Target, an ACT domain-containing protein from Aestuariispira (possibly a single domain of it): MACFSVHAKSDPGSLPRVLEPFAKRGLVPAQVHVTRDRDDNGLLQIDLQMADMDLDTATTIGRSLNQIFGIQSVLVSEKVTG

Starting antibody Fv, heavy and light variable domains: VH: QVQLQESGPGLVAPSQSLSITCTVSGFSLTSYDVNWVRQPPGKGLEWLGMIFTIGNISYNSALKSRLSISKDNSKSQVFLKMNSLHTDDTARYYCARGRVPPFDYWGQGTTLTVSS VL: DIVLTQSPASLSASVGETVTITCRASGNINKKLAWYQQKQGKSPQLLVYYADNLQDGVPSRFSGSGSGTQYSLKINSLQPEDFGSYYCQHFAVPPLTFGGGTKLEIK

Folding the sequences together gives this model.
């Protein structure tokens, strides 16, 4: 399972912009979790999980996310099934 | 008050395994990533890996075959395990809180010596 | 993996001087770079993040700059307490590698 950990500016457009690269590729995330940072530093935490996605594809999408306006950090990883 | 504290065995023989525990306080492991970093005596910092808030893990590629990172959110503990120890694994091992700002709090580190 | 090349490896300077340490990335890290200070026998401490944001509590004589693949840490009016080692680190894509370090010695 490929996981995308995204920290973005708390801006109304940030979540739609993060979702767009997945929609362009015809992909539906298995899970999306969004949290507004309670420390009020203007940060939005977006965690996306993709089933059956290879690491090369995940890395390519991660690069696209990292170029989006308002994105401060994008880290891509694999979830170890336990 | 944010704190991280590492605890480990101190001295271990070659070919055995290392287990270090990072105990955190002042923040939740469901809100912050945790990273492992080591520093051999007189040398620089080497990133070992991280565990994300949702439990997924990223490893240093050179060490991936020997490393295992896990956590227990309810105990506020993160675990580092390393197999097949070699004398080159002698170092001070740190855990650090990640994200924004990155690595803003570090533990004091714990020294591992790998020697016969 | 992105490799960070830090220079110089060591540096001697007098109190009151201005020094600059550089960090070059093998690929574009888009300002996803941090600087750490490590005093002898102590844990690293964050100085600068996102290339140019000063961490709370860090003296204003420290500043970071850069973009793309080229980054710098500048220390104005060097003080005796600035002795130690300095490391850059990127957080653009795992592995989150460190530079090789710069040892700063005060004359």
């Amino acid at each position: 399972m490929a996981c995308f950990s995204v920290h973005a500016k708390s801006d109304p457009g940030s979540l739609p912009r993060v979702l767009e690269p997945f929609a362009k590729r015809g992909l539906v995330p298995a899970q999306v979790h969004v949290t507004r940072d309670r420390d009020d530093n203007g940060l939005l935490q977006i965690d996306l999980q993709m089933a059956d996605m290879d690491l090369d594809t995940a890395t390519t999408i991660g690069r696209s996310l990292n170029q989006i306006f308002g994105i401060q950090s994008v880290l891509v990883s694999e979830k170890v099934t336990g | 008050q944010v704190q991280l504290q590492e605890s480990g065995p101190g001295l271990v023989a070659p070919s055995q395994s290392l287990s270090i525990t990072c105990t955190v306080s002042g923040f939740s492991l469901t809100s912050y990533d945790v990273n492992w970093v080591r520093q051999p005596p007189g040398k620089g910092l080497e990133w070992l890996g991280m565990i994300f808030t949702i439990g997924n893990i990223s490893y240093n590629s050179a060490l991936k075959s020997r490393l295992s990172i896990s956590k227990d959110n309810s105990k506020s503990q993160v675990f580092l395990k390393m197999n097949s120890l070699h004398t080159d694994d002698t170092a001070r091992y740190y855990c650090a809180r990640g994200r924004v700002p990155p690595f803003d709090y570090w533990g004091q580190g714990t020294t591992l010596t790998v020697s016969s | 993996d992105i490799v960070l090349t830090q220079s110089p490896a060591s540096l001697s300077a007098s109190v009151g001087e201005t020094v600059t340490i550089t960090c070059r990335a093998s690929g574009n890290i888009n300002k996803k770079l941090a600087w750490y200070q490590q005093k002898q026998g102590k844990s690293p401490q964050l100085l600068v993040y996102y290339a140019d944001n000063l961490q709370d509590g860090v003296p204003s004589r420290f500043s970071g700059s850069g973009s793309g693949t080229q980054y710098s840490l500048k220390i104005n009016s060097l003080q005796p307490e600035d002795f130690g080692s300095y490391y850059c680190q990127h957080f653009a894509v795992p592995p989150l590698t460190f530079g090789g370090g710069t040892k700063l010695e005060i004359k």

The site lay mainly on the target's β-strands. Binder residues are marked heavy or light and numbered sequentially along each chain; all others belong to the target. Initially, target Leu75 was surrounded by heavy Met50, heavy Phe52, light Pro94 and light Leu96. Heavy Arg99 hydrogen-bonded to target Ser5 and His7, heavy Asn56 to target Ser77, and light Lys32 to the backbone of target Gln72. All structures and binding effects described here were computed, and none was measured. Each variant was built on and compared with the reference, the best design up to that point.

Variant 1, heavy Pro101→His in CDR-H3, was inferior by the score. The proline had made no stable target contact, and the variant could not be placed reliably. The contacts therefore offered no explanation, although proline's restricted backbone may have helped shape the loop.

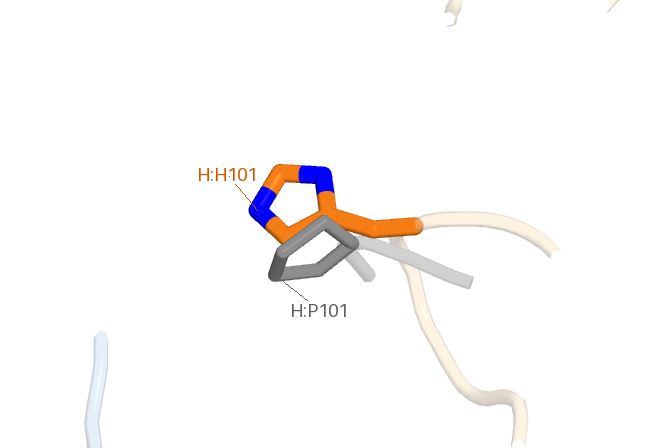
Heavy Pro101→His, with the old side chain gray and the new one orange; target residues, blue in close-ups, were too distant to be drawn here. Only one of the repeated predictions is pictured each time, with dashes for its possible hydrogen bonds; only those that persist from model to model count as bonds in the text.

Variant 2 combined heavy Arg99→Lys with light Val93→Gln, and the predicted effect was negative. The CDR-H3 arginine had bonded to target Ser5 and His7, whereas the CDR-L3 valine only grazed Leu75. No dependable pose emerged, but lysine keeps the charge without arginine's branched array of hydrogen-bond donors, which may have mattered.

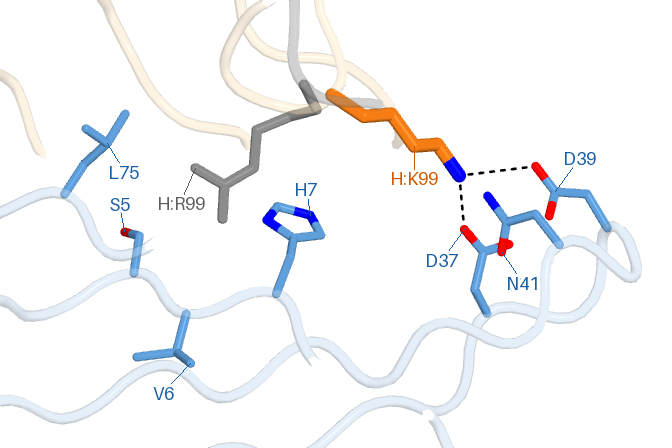
Heavy Arg99→Lys, with target Ser5, His7, Asp37 and Leu75.

Variant 3, heavy Phe52→His with light Tyr50→Gln, was computed to be unfavorable. The CDR-H2 phenylalanine had rested against target Ser5, Leu75 and Ser77, and the CDR-L2 tyrosine against Gln72. Smaller, more polar replacements plausibly gave up this packing, though their placement was uncertain.

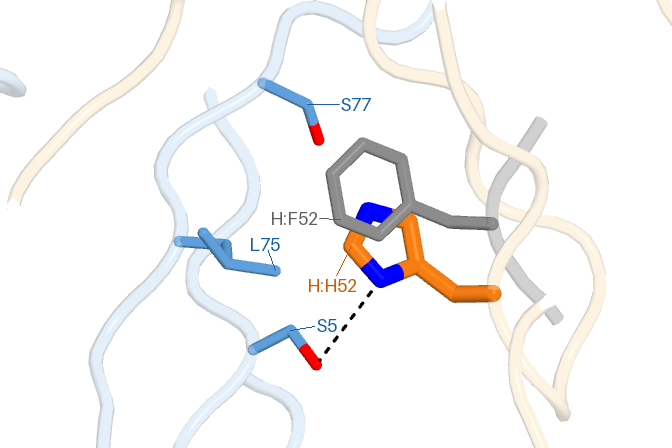
Heavy Phe52→His, with target Ser5, Leu75 and Ser77.

In variant 4, heavy Arg99→Ser and light Val93→Asn were together predicted to be damaging. The new contacts could not be assigned with confidence. Serine was probably too short to reach target Ser5 and His7 as arginine had.

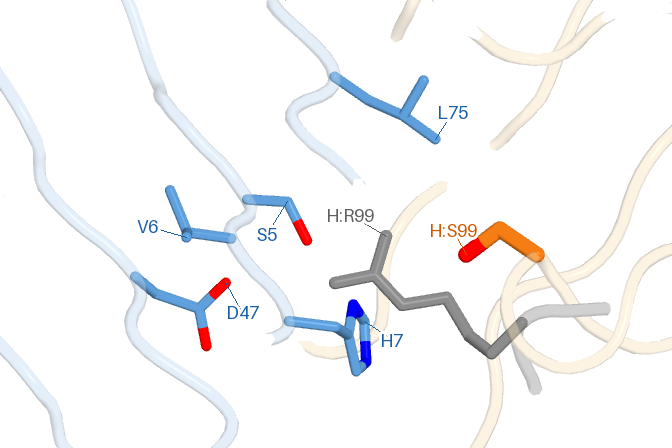
Heavy Arg99→Ser, with target Ser5, His7, Asp47 and Leu75.

Variant 5 carried heavy Ile54→Thr and heavy Arg99→Tyr and was inferior by the score. The CDR-H2 isoleucine had only brushed target Gln49, making loss of the arginine's hydrogen bonds the likelier cause, but no reliable pose was available to check this. The starting design remained the reference.

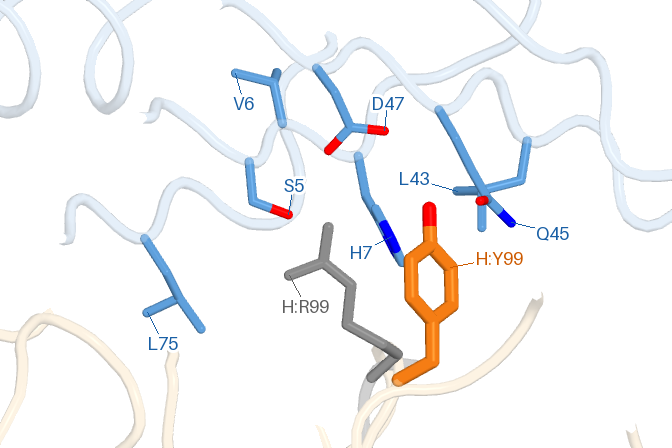
Heavy Arg99→Tyr, superimposed on the earlier design's pose, with target Ser5, His7, Leu43 and Gln45.

Variant 6 paired heavy Thr53→Arg with light Pro94→Leu. It was far superior by the score and became the reference. In CDR-H2, the threonine had had no steady partner. The longer, positively charged arginine formed a salt bridge with target Asp47, hydrogen-bonded to Thr35 and the Gln45 backbone, and lay against Gln45. In CDR-L3, leucine kept the contact with target Leu75 and extended to Ser77.

Elsewhere, the heavy Ser31 backbone gained a hydrogen bond to target Gln45, while heavy Phe52 left target Ser77 and light Lys32 lost its bond to target Gln72. The arginine's polar network suggested a reason for the gain, but neither mutation was tested alone.

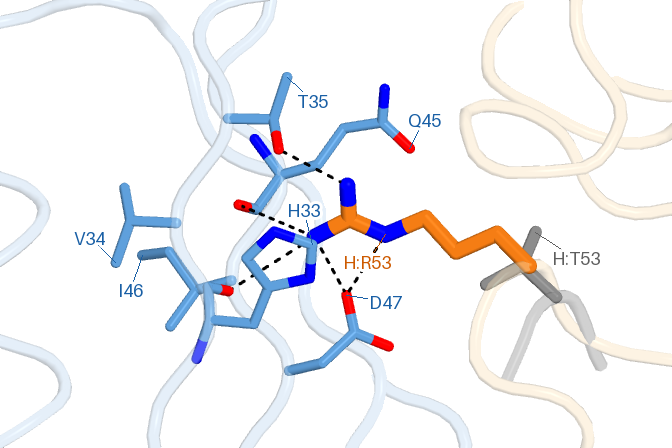
Heavy Thr53→Arg, with target Thr35, Gln45 and Asp47.

For variant 7, comprising heavy Asp33→Ile, heavy Ile54→Leu and heavy Val100→Ile, the predicted effect was negative. Heavy position 33 made no steady contact in either form. Heavy Leu54 kept target Asp47 and added His33, Gln49 and a bond from its own backbone to Lys79, while heavy Ile100 kept target His7 but lost Leu43. The pose shifted: heavy Arg99 exchanged its hydrogen bond to target His7 for a salt bridge with Asp37, heavy Met50 left target Leu75, and heavy Ser31 lost its bond to target Gln45. These losses may have outweighed the additions.

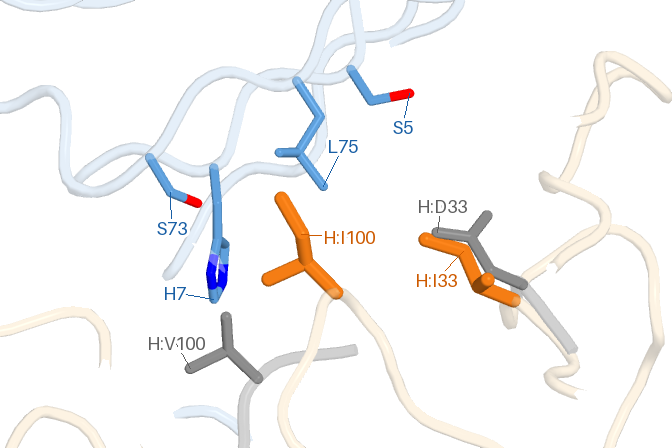
Heavy Val100→Ile and heavy Asp33→Ile, with the earlier binder superimposed on the new pose and target Ser5, His7, Ser73 and Leu75 drawn.

Variant 8, the single mutation light Phe91→Leu, was predicted to be advantageous and was carried forward. The CDR-L3 phenylalanine had skimmed target Gln72, Ser73 and Leu75, and leucine only grazed Leu75. However, light Lys32 regained its bond to the target Gln72 backbone, and light Leu96 settled against target Leu75. The benefit thus appeared indirect, perhaps because a smaller side chain let its neighbors seat more closely.

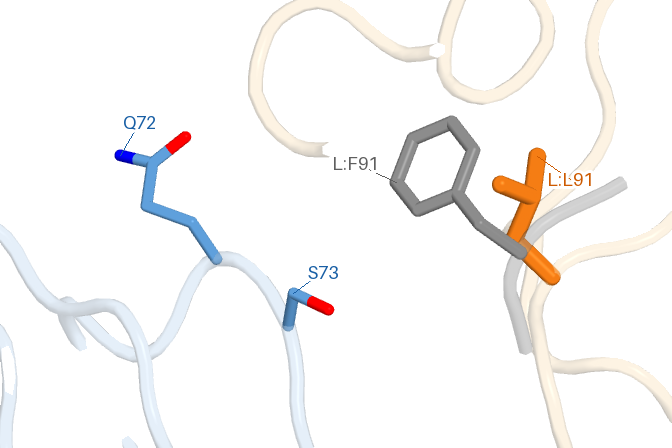
Light Phe91→Leu, with target Gln72 and Ser73.

Variant 9 introduced heavy Met50→Thr, heavy Arg99→Lys and light Leu94→Trp and was computed to be strongly unfavorable. All three original residues had touched target Leu75, and the arginine by now hydrogen-bonded to Ser5, His7 and Ser73. No trustworthy pose was obtained. Shortening one side chain around target Leu75 while enlarging another may have spoiled the fit, compounding the loss of arginine.

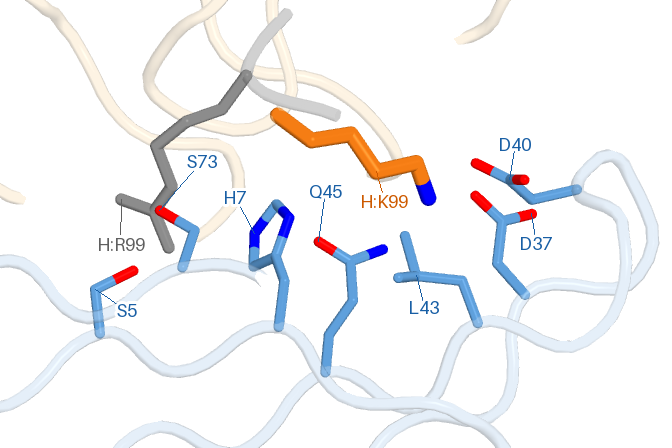
Heavy Arg99→Lys, superimposed on the earlier design's pose, with target Ser5, His7, Asp37 and Ser73.

Variant 10, with heavy Asn56→Gln, light Ala92→Lys and light Val93→Tyr, was far inferior by the score. The asparagine had bonded to target Ser77, and both light-chain residues had made only marginal contact near target Leu75. A lengthened amide could have missed the serine, or the larger CDR-L3 residues could have crowded the interface; the pose was too uncertain to tell.

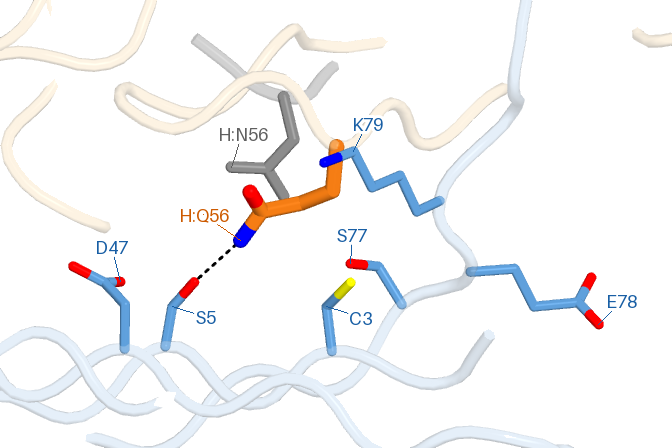
Heavy Asn56→Gln, with target Cys3, Ser77 and Lys79.

In variant 11, heavy Arg99→Phe, heavy Val100→Phe and light Val93→Asp had a negative predicted effect. Heavy Phe99 still lay against target His7 and Leu75 but made none of arginine's hydrogen bonds. Heavy Phe100 added target Leu43 to its His7 and Gln72 contacts, and light Asp93 stayed peripheral. Heavy Met50 left target Leu75, although other CDR-H2 residues gained packing. Added nonpolar contact apparently did not compensate for the lost polar bonds.

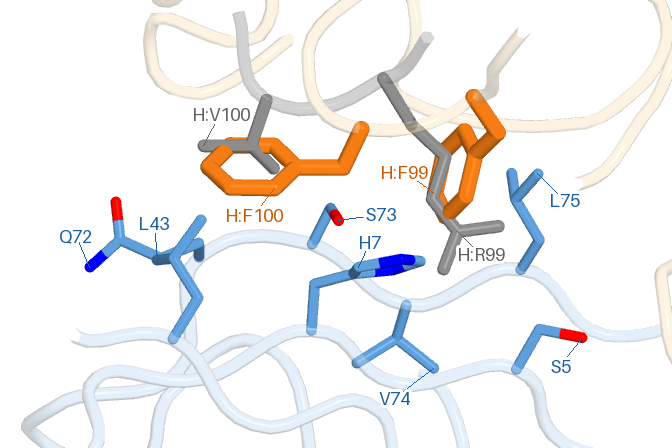
Heavy Arg99→Phe and heavy Val100→Phe, with target His7, Leu43, Gln72 and Leu75.

Variant 12 carried heavy Arg99→Lys alone, which was predicted to be damaging. Arginine had bonded to the side chain and backbone of target Ser5, and to His7 and Ser73, while touching Leu75. Lysine turned instead toward target Leu43 and Gln45 and formed a salt bridge with Asp37, and light Leu96 lost contact with target Leu75. Because charge was conserved, the result implied that this patch favored the flat guanidinium group and its multiple donors.

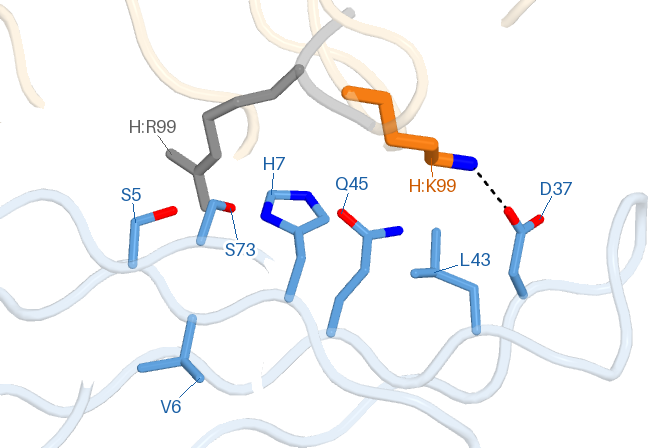
Heavy Arg99→Lys, with target Ser5, His7, Asp37, Leu43, Gln45 and Ser73.

Variant 13, light Lys32→Arg with light Val93→Gln, was predicted to be tolerated, with essentially no change, and the reference was retained. In CDR-L1, arginine kept the bond to the target Gln72 backbone, packed against that residue, and added bonds to Asn66 and the Ile71 backbone. The glutamine, like valine, scarcely reached target Leu75. The contacts did not explain why the extra bonds brought no gain.

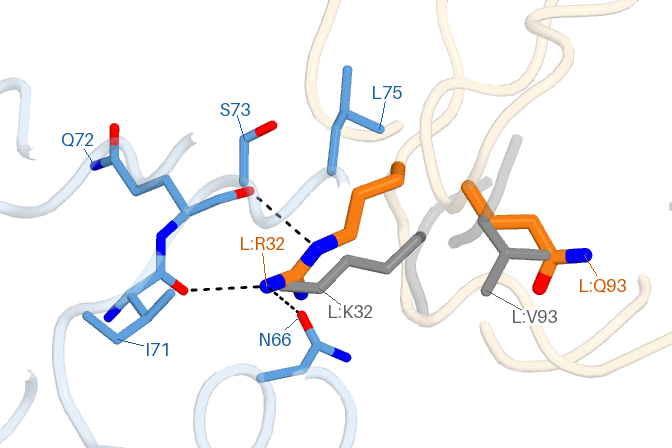
Light Lys32→Arg and light Val93→Gln, with target Asn66, Ile71, Gln72 and Leu75.

Heavy Asp33→Asn and heavy Arg53→Ile made up variant 14, whose predicted effect was strongly negative. Heavy position 33 gave up only a glancing contact with target His7. Isoleucine, however, could supply neither the salt bridge to target Asp47 nor the hydrogen bonds to Thr35 and Gln45, which was probably the main cost. The pose also moved, separating heavy Ser31 from target Gln45, heavy Met50 from target Leu75, and heavy Arg99 from the target Ser5 backbone.

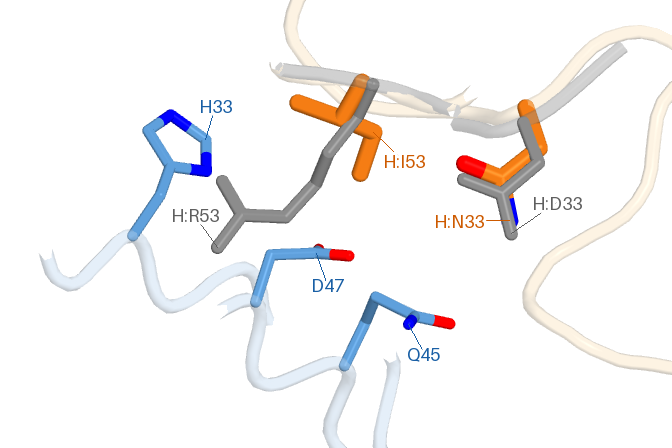
Heavy Arg53→Ile and heavy Asp33→Asn, with the earlier binder superimposed on the new pose and target His33, Gln45 and Asp47 drawn.

Variant 15 combined heavy Arg53→Lys, heavy Val100→Thr and light Leu91→Ile and was far inferior by the score. Lysine preserved the salt bridge with target Asp47 but not the hydrogen bonds to Thr35 and Gln45. Threonine traded packing against target His7 and Gln72 for a bond to Ser5 and contact with Leu75. Light Ile91 remained marginal, and light Leu96 came away from target Leu75. Charge alone may have been insufficient at heavy position 53, although any of the mutations could have contributed.

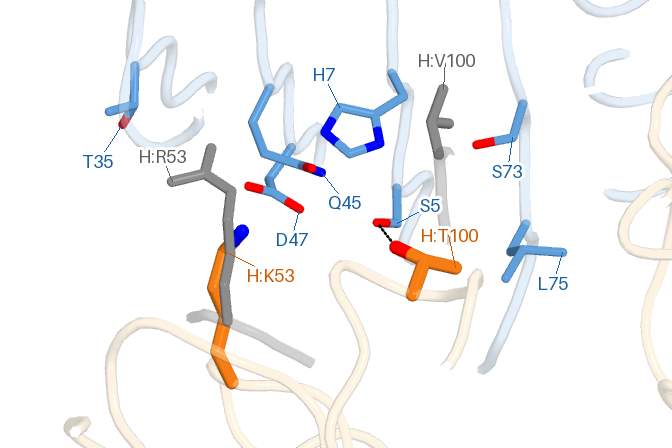
Heavy Arg53→Lys and heavy Val100→Thr, with target Ser5, His7, Thr35, Gln45 and Asp47.

Variant 16, bearing heavy Ile54→Phe, heavy Arg99→Lys and light Lys32→Gln, was computed to be highly unfavorable. Phenylalanine added target His33 to the Asp47 contact, and glutamine kept the bond to the target Gln72 backbone while packing against Gln72 and Ser73. Heavy Lys99 merely leaned on target Gln45, and in the shifted pose heavy Ser31, Met50 and Val100 each lost an interaction. As in variant 12, removal of the arginine network probably contributed.

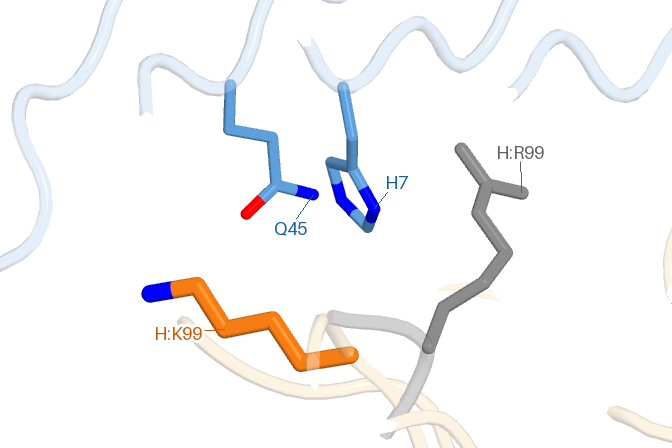
Heavy Arg99→Lys, with the earlier binder superimposed on the new pose and target His7 and Gln45 drawn.

Variant 17 combined heavy Ser31→Arg, heavy Ile54→Leu and light Lys32→Arg. It was computed to be favorable and became the reference. In CDR-H1, heavy Arg31 kept its backbone bond to target Gln45, lay against Thr35 and formed a salt bridge with Asp37. Heavy Leu54 reached target His33 as well as Asp47. Light Arg32 exchanged the bond to target Gln72 for bonds to the Asn66 side chain and the Asn66 and Ile71 backbones, while heavy Arg53 lost its hydrogen bond to target Gln45. The latter two mutations had appeared in variants 7 and 13 without net benefit, making the new salt bridge a plausible contributor, but it was not isolated.

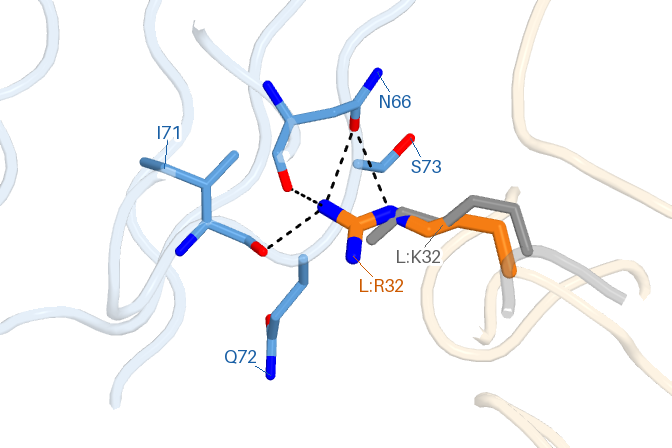
Light Lys32→Arg, with target Asn66, Ile71, Gln72 and Ser73.

The best design overall was variant 17, carrying heavy Ser31→Arg, Thr53→Arg and Ile54→Leu and light Lys32→Arg, Phe91→Leu and Pro94→Leu. It was far superior to the start by the score, and its interface was predicted with moderate confidence.

Its sequence was: VH: QVQLQESGPGLVAPSQSLSITCTVSGFSLTRYDVNWVRQPPGKGLEWLGMIFRLGNISYNSALKSRLSISKDNSKSQVFLKMNSLHTDDTARYYCARGRVPPFDYWGQGTTLTVSS VL: DIVLTQSPASLSASVGETVTITCRASGNINKRLAWYQQKQGKSPQLLVYYADNLQDGVPSRFSGSGSGTQYSLKINSLQPEDFGSYYCQHLAVLPLTFGGGTKLEIK

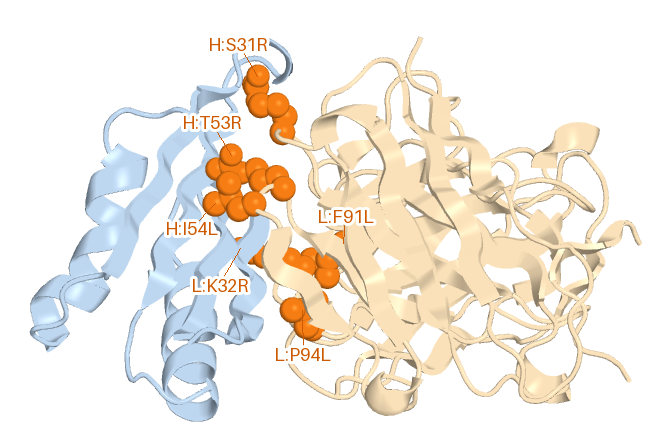
The whole final complex, with the target pale blue, the binder pale orange, and side chains that differ from the start as orange spheres.

Overall, the predictions favored nonpolar packing around target Leu75, combined with arginines that hydrogen-bonded across the polar strand surface. The clearest preference was for arginine at heavy 99, facing target Ser5, His7 and Ser73: every variant that replaced it was inferior, including lysine alone. Arginine was also favored at heavy 53, spanning target Thr35, Gln45 and Asp47, although that evidence came from combined mutations. Heavy Met50, heavy Phe52, light Leu94 and light Leu96 covered target Leu75, heavy Asn56 bonded to target Ser77, and leucine was preferred to phenylalanine at light 91. At the margins, heavy Arg31, heavy Leu54 and light Arg32 were favorable as a set. The predictions disfavored variants with lysine or nonpolar residues at heavy 53 or 99, and combinations that put smaller polar residues at heavy 50 or 52 or bulky ones at light 92 to 94. Extra peripheral contacts brought no net predicted benefit when the central hydrogen bonds and the packing around target Leu75 were disturbed.